Client: This site mixes greasy side chains with charged and polar ones, many of them on loops. How does a nanobody cover the greasy parts without leaving polar groups short of partners? The target is an HTH deoR-type domain-containing protein from the DPANN group.

Target: MEYEEKLNERQQIALNYLSKHKKIKREEYAKMFKCSTKTAFNDLNDLVKKGVLNRMGKTGRYTYYTLKFNVQSNVQSNVQ

Starting nanobody: EVQLQASGGGFVQPGGSLRLSCAASGATSSNYQMGWFRQAPGKEREFVSAITTGRGTVHYYADSVKGRFTISRDNSKNTVYLQMNSLRAEDTATYYCAWQPVTDSPNDYIYWGQGTQVTVSS

Predicted structure:
Amino acid sequence: MEYEEKLNERQQIALNYLSKHKKIKREEYAKMFKCSTKTAFNDLNDLVKKGVLNRMGKTGRYTYYTLKFNVQSNVQSNVQ
Amino acid sequence: EVQLQASGGGFVQPGGSLRLSCAASGATSSNYQMGWFRQAPGKEREFVSAITTGRGTVHYYADSVKGRFTISRDNSKNTVYLQMNSLRAEDTATYYCAWQPVTDSPNDYIYWGQGTQVTVSS
Repeated sequence: MEYEEKLNERQQIALNYLSKHKKIKREEYAKMFKCSTKTAFNDLNDLVKKGVLNRMGKTGRYTYYTLKFNVQSNVQSNVQ
Repeated sequence: EVQLQASGGGFVQPGGSLRLSCAASGATSSNYQMGWFRQAPGKEREFVSAITTGRGTVHYYADSVKGRFTISRDNSKNTVYLQMNSLRAEDTATYYCAWQPVTDSPNDYIYWGQGTQVTVSS
């Protein structure tokens, strides 16, 4: 039996943001929700571990996050 | 290699309900997500809902369907369901099931089904 986990409100709003804006950095997340950069890191990397986000770029200030489940990143297989 | 079979579309009046299902076959990964996108004529394909596996089950929704649509998964099968309640004319679209492995790679392919038509009209 699988355990269901709920996303917190910050995470839910961030996913909606990412549906429109493609990527987000930790610092942008922290500013958006007026939270610490540690909280932003924990929220975003929780989403990465859960398979919702990709963590992209080099480490440190160049790190950004994108939705994993995104039409723009697909290479379609032709099914018929 | 992953094959997706979606069904459950149809015609329904505003306020009505439909239940979509999508079965995946040929998948070898136990860590993946499945979900639904939709596309109306003249519009871009847009995210509707997804459910993950692996470290905990997470389901999430586009704001436009939150509270009206519910995604669920059969625990023993690679099958997901989308229960669509309180349907509106703007929900009219072709609904596409999608499957994606969850790896550490940022370039995992999304596999797409054929789509099933949902039409909400008086």

Consultant: The structures and binding effects here all come from computation, not laboratory measurement. Numbering runs sequentially along each chain, with no antibody scheme, and mutations are always in the binder. The starting design, our current lead, surrounds target F69 with framework and CDR side chains, while CDR2 pairs with the backbone of target Y3 and E5.

Client: In CDR3, Q100 hydrogen-bonds to target K68's backbone and rests against K68 and F69, while P106 touches target N54 and M56. Is Q100→E + P106→L a better binder than the current lead?

Consultant: No, it is predicted to be far poorer, with no reliable pose. Glutamate cannot donate a hydrogen bond as glutamine does, which may matter, but either mutation could be responsible.

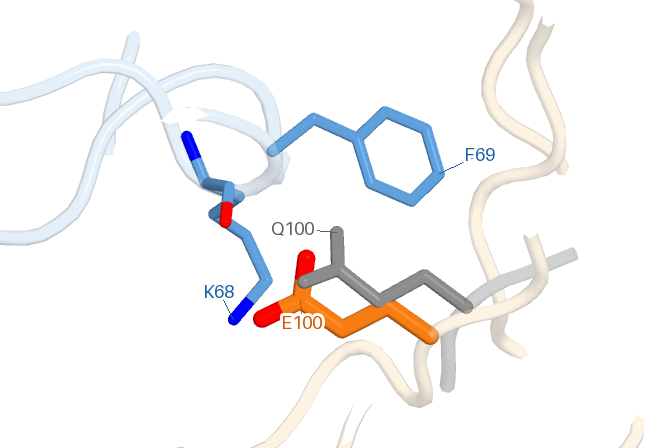
Q100→E beside target K68 and F69, with the old side chain gray, the new one orange and target residues blue. The close-ups each come from a single predicted structure, whose polar contacts are dashed; only those that persist from model to model count as bonds in the text.

Client: G35 in CDR1 only grazes target F69. Would G35→M hurt binding?

Consultant: Yes, it is predicted to hurt badly. No convincing complex emerges, perhaps because methionine fills space that the target's ring needs.

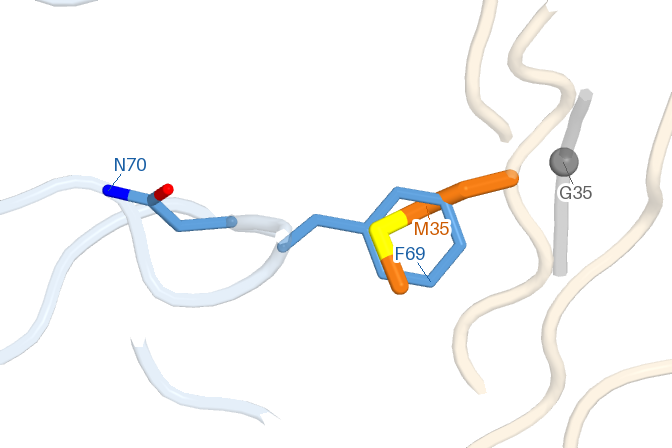
G35→M overlaid on the lead's pose, near target F69 and N70.

Client: What happens with G35→N + Y109→N, changing that glycine and a CDR3 tyrosine with no steady target contact?

Consultant: Binding probably deteriorates sharply, and the pose is uncertain. Crowding at position 35 would fit again, though the second mutation may contribute.

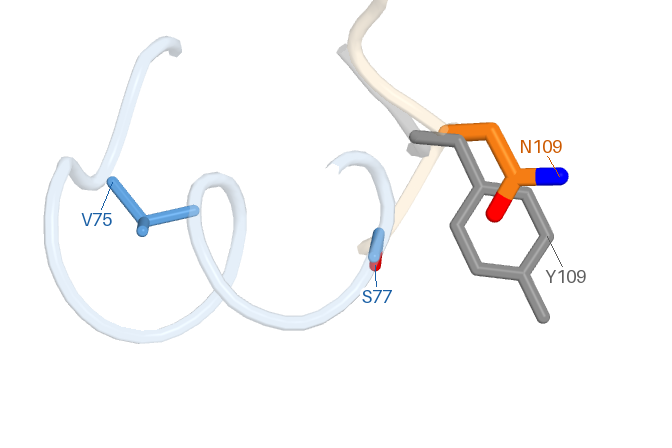
Y109→N with target V75 and S77.

Client: I110 in CDR3 touches target F69, N70 and N74, and P106 lies against target N54 and M56. Does P106→N + I110→Y make a better binder?

Consultant: No, a poorer one is predicted. The asparagine keeps only target M56. The tyrosine touches target N70 and hydrogen-bonds to its backbone, but leaves F69 and N74. The lost packing may outweigh the new bond.

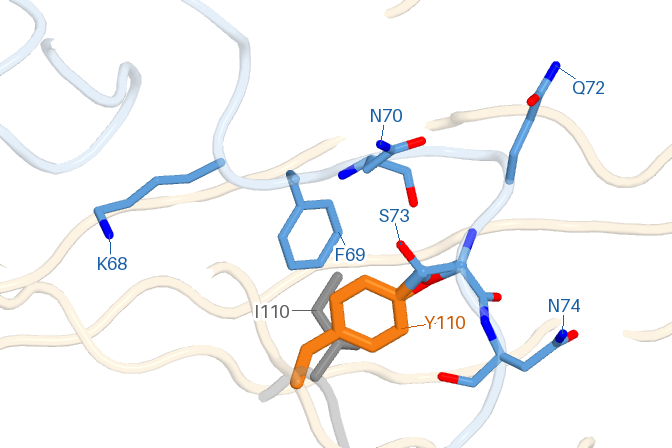
I110→Y beside target F69, N70 and N74.

Client: T52 in CDR2 brushes target K50 and V52. Would T52→D hurt?

Consultant: Yes, a large loss is expected, and no pose is trustworthy. Despite the nearby lysine, a carboxylate here may give up water without finding a partner.

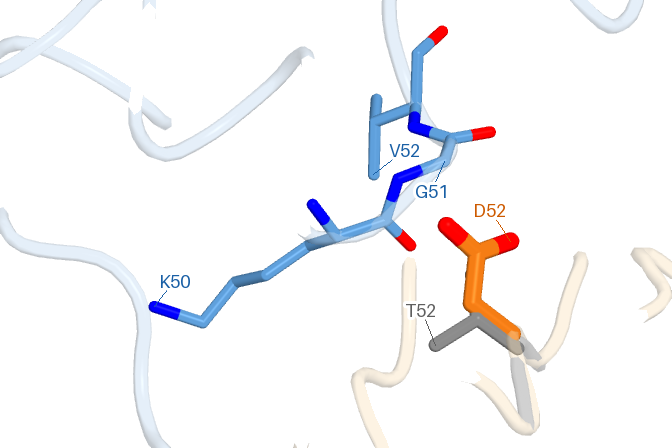
T52→D overlaid on the lead's pose, near target K50, G51 and V52.

Client: V58 in CDR2 sits against target L7 and K50. What does V58→A do?

Consultant: Binding probably weakens. Alanine keeps target K50 but loses L7, the pose shifts, and binder T57 loses its backbone pairing with target Y3. Valine's branches may help hold this strand in place.

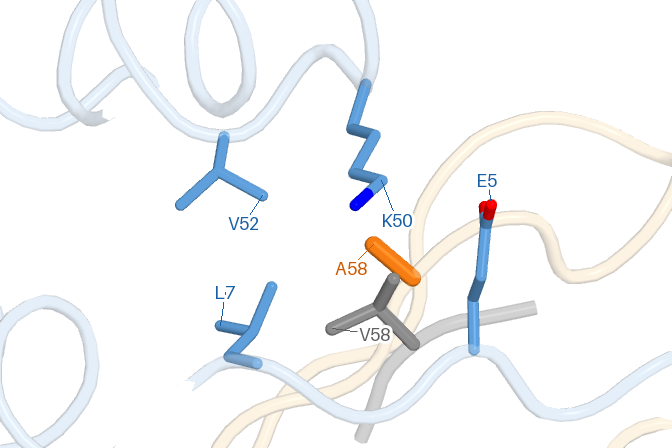
V58→A with target E5, L7, K50 and V52.

Client: Back at I110, which touches target F69, N70 and N74, is I110→F alone better?

Consultant: No, it is predicted to be poorer. The ring meets target N70 and V75 but leaves F69, and binder R45 loses target V71, as with the tyrosine design. Isoleucine's shape seems to fit better than a flat ring.

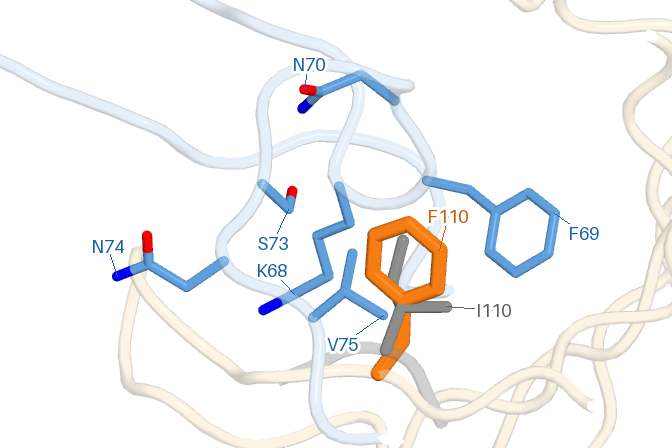
I110→F beside target F69, N70, N74 and V75.

Client: V58 touches target L7 and K50, and A98 in CDR3 touches target F69. Would V58→T + A98→S hurt?

Consultant: Yes, severely, in the prediction, leaving no dependable pose. Each puts a hydroxyl into a largely nonpolar contact, a plausible cost that I cannot divide between them.

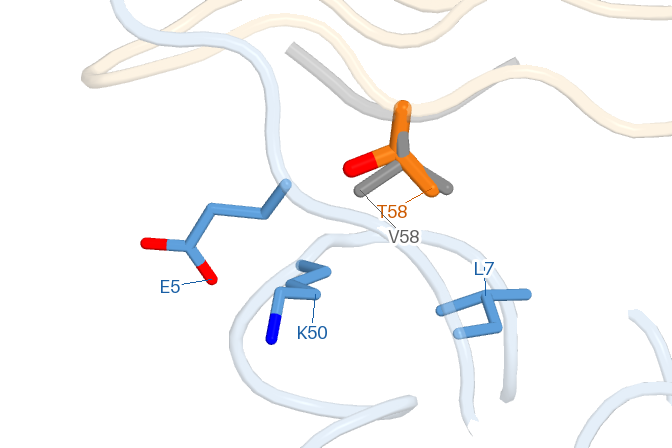
V58→T overlaid on the lead's pose, near target E5, L7 and K50.

Client: What about Q100→F + Y109→F? The glutamine engages target K68 and F69, while the tyrosine has no steady partner.

Consultant: Binding probably falls steeply, with no credible pose. Phenylalanine cannot make the glutamine's backbone hydrogen bond, though this design doesn't isolate that effect.

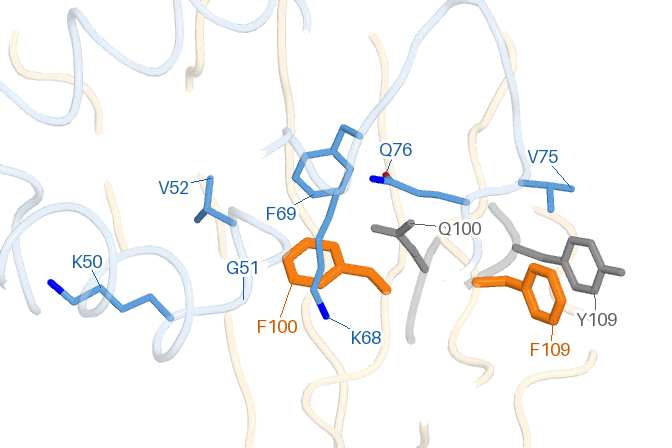
Q100→F + Y109→F with target residues including K68, F69, V75 and Q76.

Client: Q100 bonds to target K68's backbone, and D108 in CDR3 forms a salt bridge with its side chain. Is Q100→I + D108→G better?

Consultant: No, it is predicted to be much poorer, and its placement is unresolved. Neither replacement can supply the original side chain's polar link to that lysine, so both are suspects.

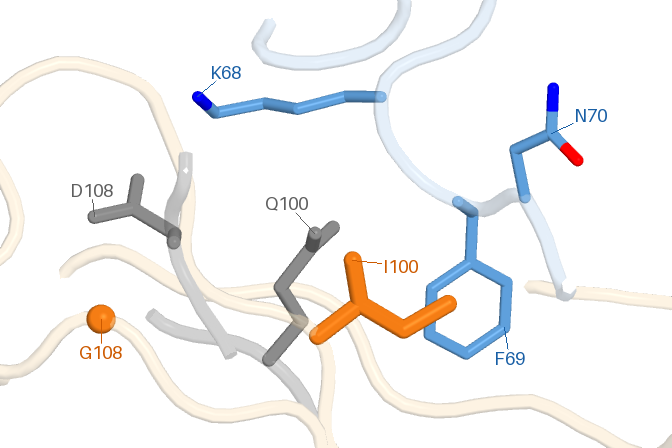
Q100→I + D108→G overlaid on the lead's pose, near target K68, F69 and N70.

Client: T52 skims target K50 and V52, and Y109 has no steady contact. Would T52→V + Y109→P hurt?

Consultant: No, it should help, and this design becomes the current lead. The new valine settles against target G51, and binder H59 gains a hydrogen bond to target E4. A nonpolar group may suit position 52, consistent with the aspartate result. The proline makes no steady contact but could stiffen CDR3, so the credit is unresolved.

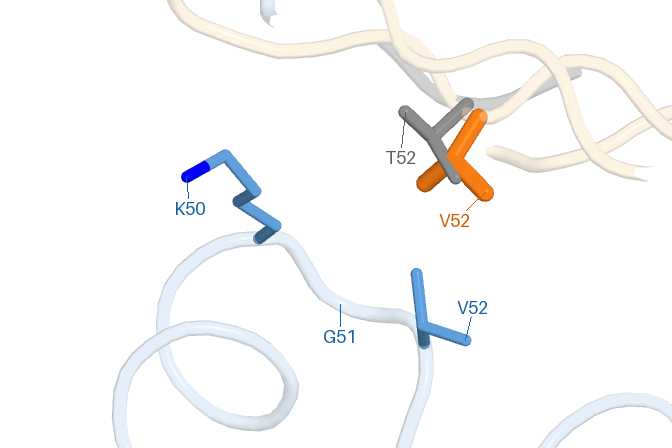
T52→V with target K50, G51 and V52.

Client: On that lead, T53 in CDR2 lightly touches target E2. What happens with T53→V?

Consultant: Binding probably improves, so this becomes the current lead. The valine has no steady target contact, but binder T57 gains a hydrogen bond to target Y3's backbone, while binder W112 loses target V71. The benefit may come indirectly through CDR2's shape, though the contacts don't establish that.

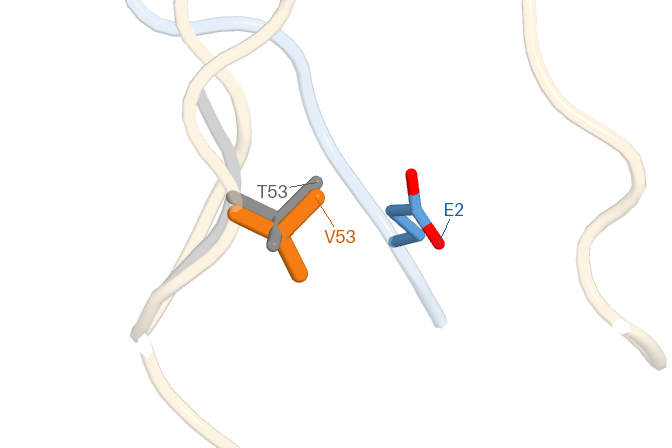
T53→V near target E2.

Client: A98 touches target F69, and the backbone of T103 in CDR3 bonds to target K68. Is A98→Y + T103→Q better?

Consultant: No, it is expected to be far poorer, without a settled pose. Tyrosine may crowd the target's ring, or glutamine may alter the loop.

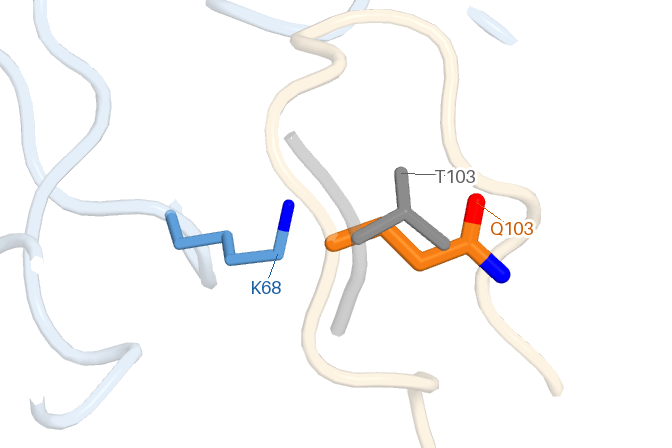
T103→Q beside target K68.

Client: R55 in CDR2 now just grazes target Y3 and E5, while V102 in CDR3 rests on target G51 and K68. Would R55→A + V102→I hurt?

Consultant: No, likely no real effect, so the lead stays. Isoleucine keeps both contacts, and alanine brushes target E5. The arginine seems to contribute little.

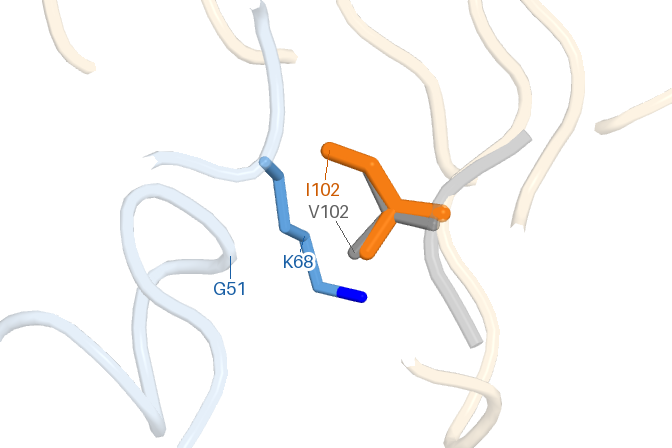
V102→I with target G51 and K68.

Client: What happens with Q100→D alone, replacing the glutamine that engages target K68 and F69?

Consultant: Binding probably deteriorates greatly. Aspartate still touches target F69 but loses K68, including the backbone bond. Binder F47 also loses target F69, and binder V102 loses target K68. Every replacement tried here lacks glutamine's amide, which suggests that group matters.

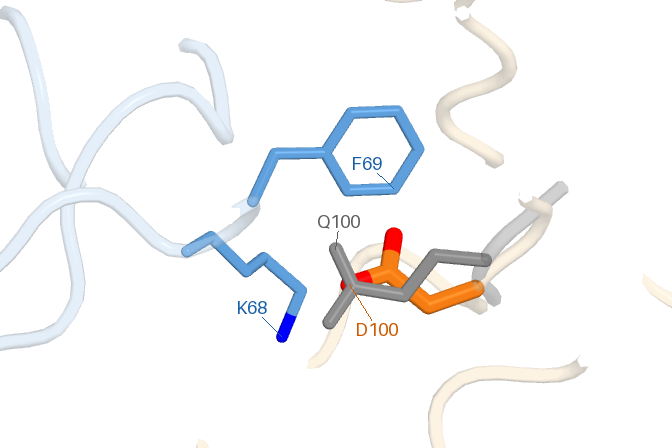
Q100→D beside target K68 and F69.

Client: With R55 skimming target Y3 and E5, and V102 on target G51 and K68, is R55→T + V102→A better?

Consultant: No, it is predicted to be poorer. Threonine brushes target E5, while alanine loses G51 and scarcely reaches K68. Since the earlier design tolerates losing the arginine, reduced bulk at 102 is the likelier cause.

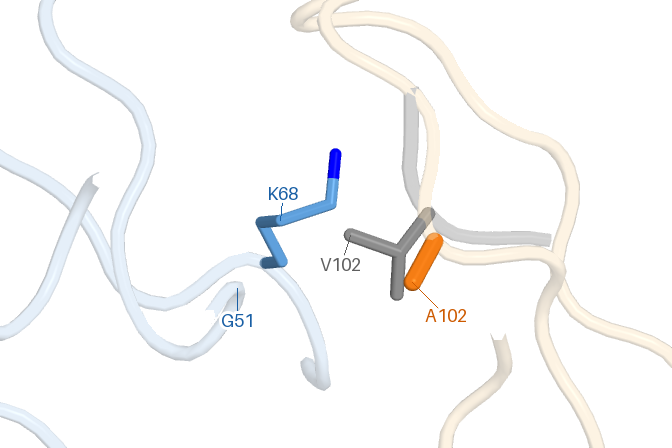
V102→A with target G51 and K68.

Client: Y111 in CDR3 touches target N78, and R55 grazes target Y3 and E5. Would R55→S + Y111→R hurt?

Consultant: No, the prediction is about level, and the lead is unchanged. Serine keeps the light contacts, and the new arginine finds no steady partner. Both positions appear peripheral.

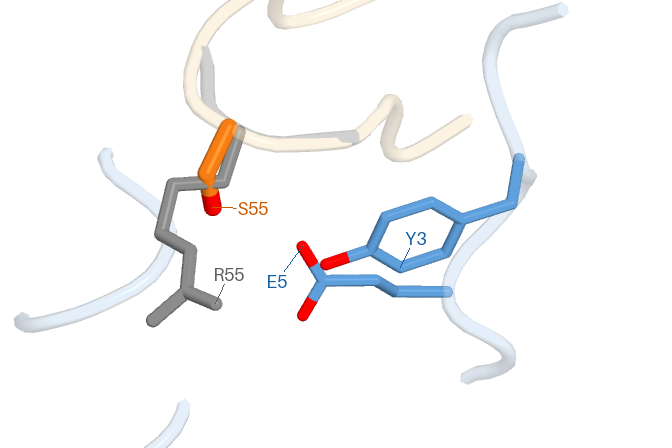
R55→S near target Y3 and E5.

Client: A50 in CDR2 lies against target F69. What does A50→L do?

Consultant: Binding probably drops sharply. Leucine still touches the ring, but binder F47 no longer does. Binder R45 also loses target V71, and binder Q100 loses its packing against target K68. The extra bulk may push the target out of its seat.

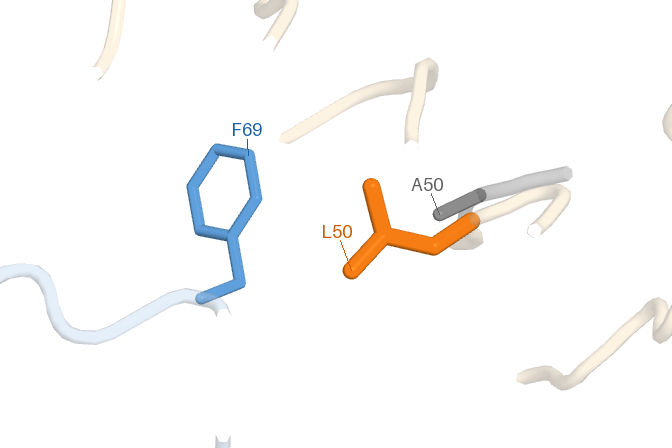
A50→L beside target F69.

Client: Which design is best overall?

Consultant: The one carrying T52→V + T53→V + Y109→P. It is predicted to bind far better than the start, with moderate confidence in the modelled interface.

Final sequence: EVQLQASGGGFVQPGGSLRLSCAASGATSSNYQMGWFRQAPGKEREFVSAIVVGRGTVHYYADSVKGRFTISRDNSKNTVYLQMNSLRAEDTATYYCAWQPVTDSPNDPIYWGQGTQVTVSS

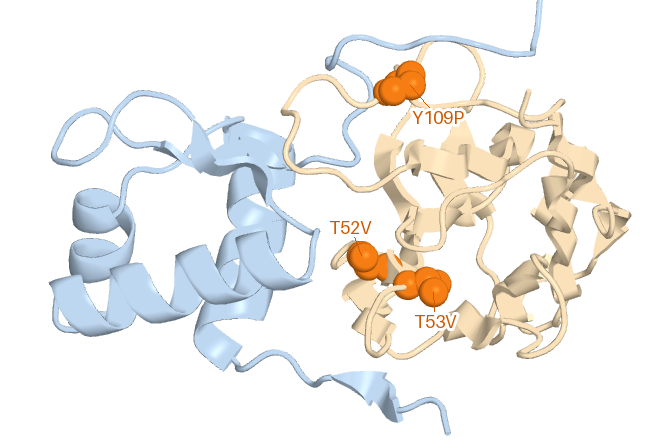
The final complex, with the target pale blue, the binder pale orange and side chains that differ from the start as orange spheres.

Client: So what does this target want from a binder?

Consultant: The predictions favor a snug pocket for target F69, lined by binder Q33, F37, F47, A50, A98, Q100 and I110. Keep glycine at 35 and alanine at 50, and prefer isoleucine to a ring at 110. Alanine also looks safest at 98, although its replacements come only in paired mutations.

Around target K68, they favor glutamine at binder 100 and valine or isoleucine at 102, with D108's salt bridge and the backbone bonds from T103 and S105 retained. In CDR2, they favor valine at 52, 53 and 58, alongside T57's backbone pairing with target Y3 and E5. Proline at 109 accompanies a predicted gain, while 55 and 111 appear tolerant.

Avoid crowding target F69, putting aspartate at binder 52 or 100, or shrinking the nonpolar contacts at 58 and 102.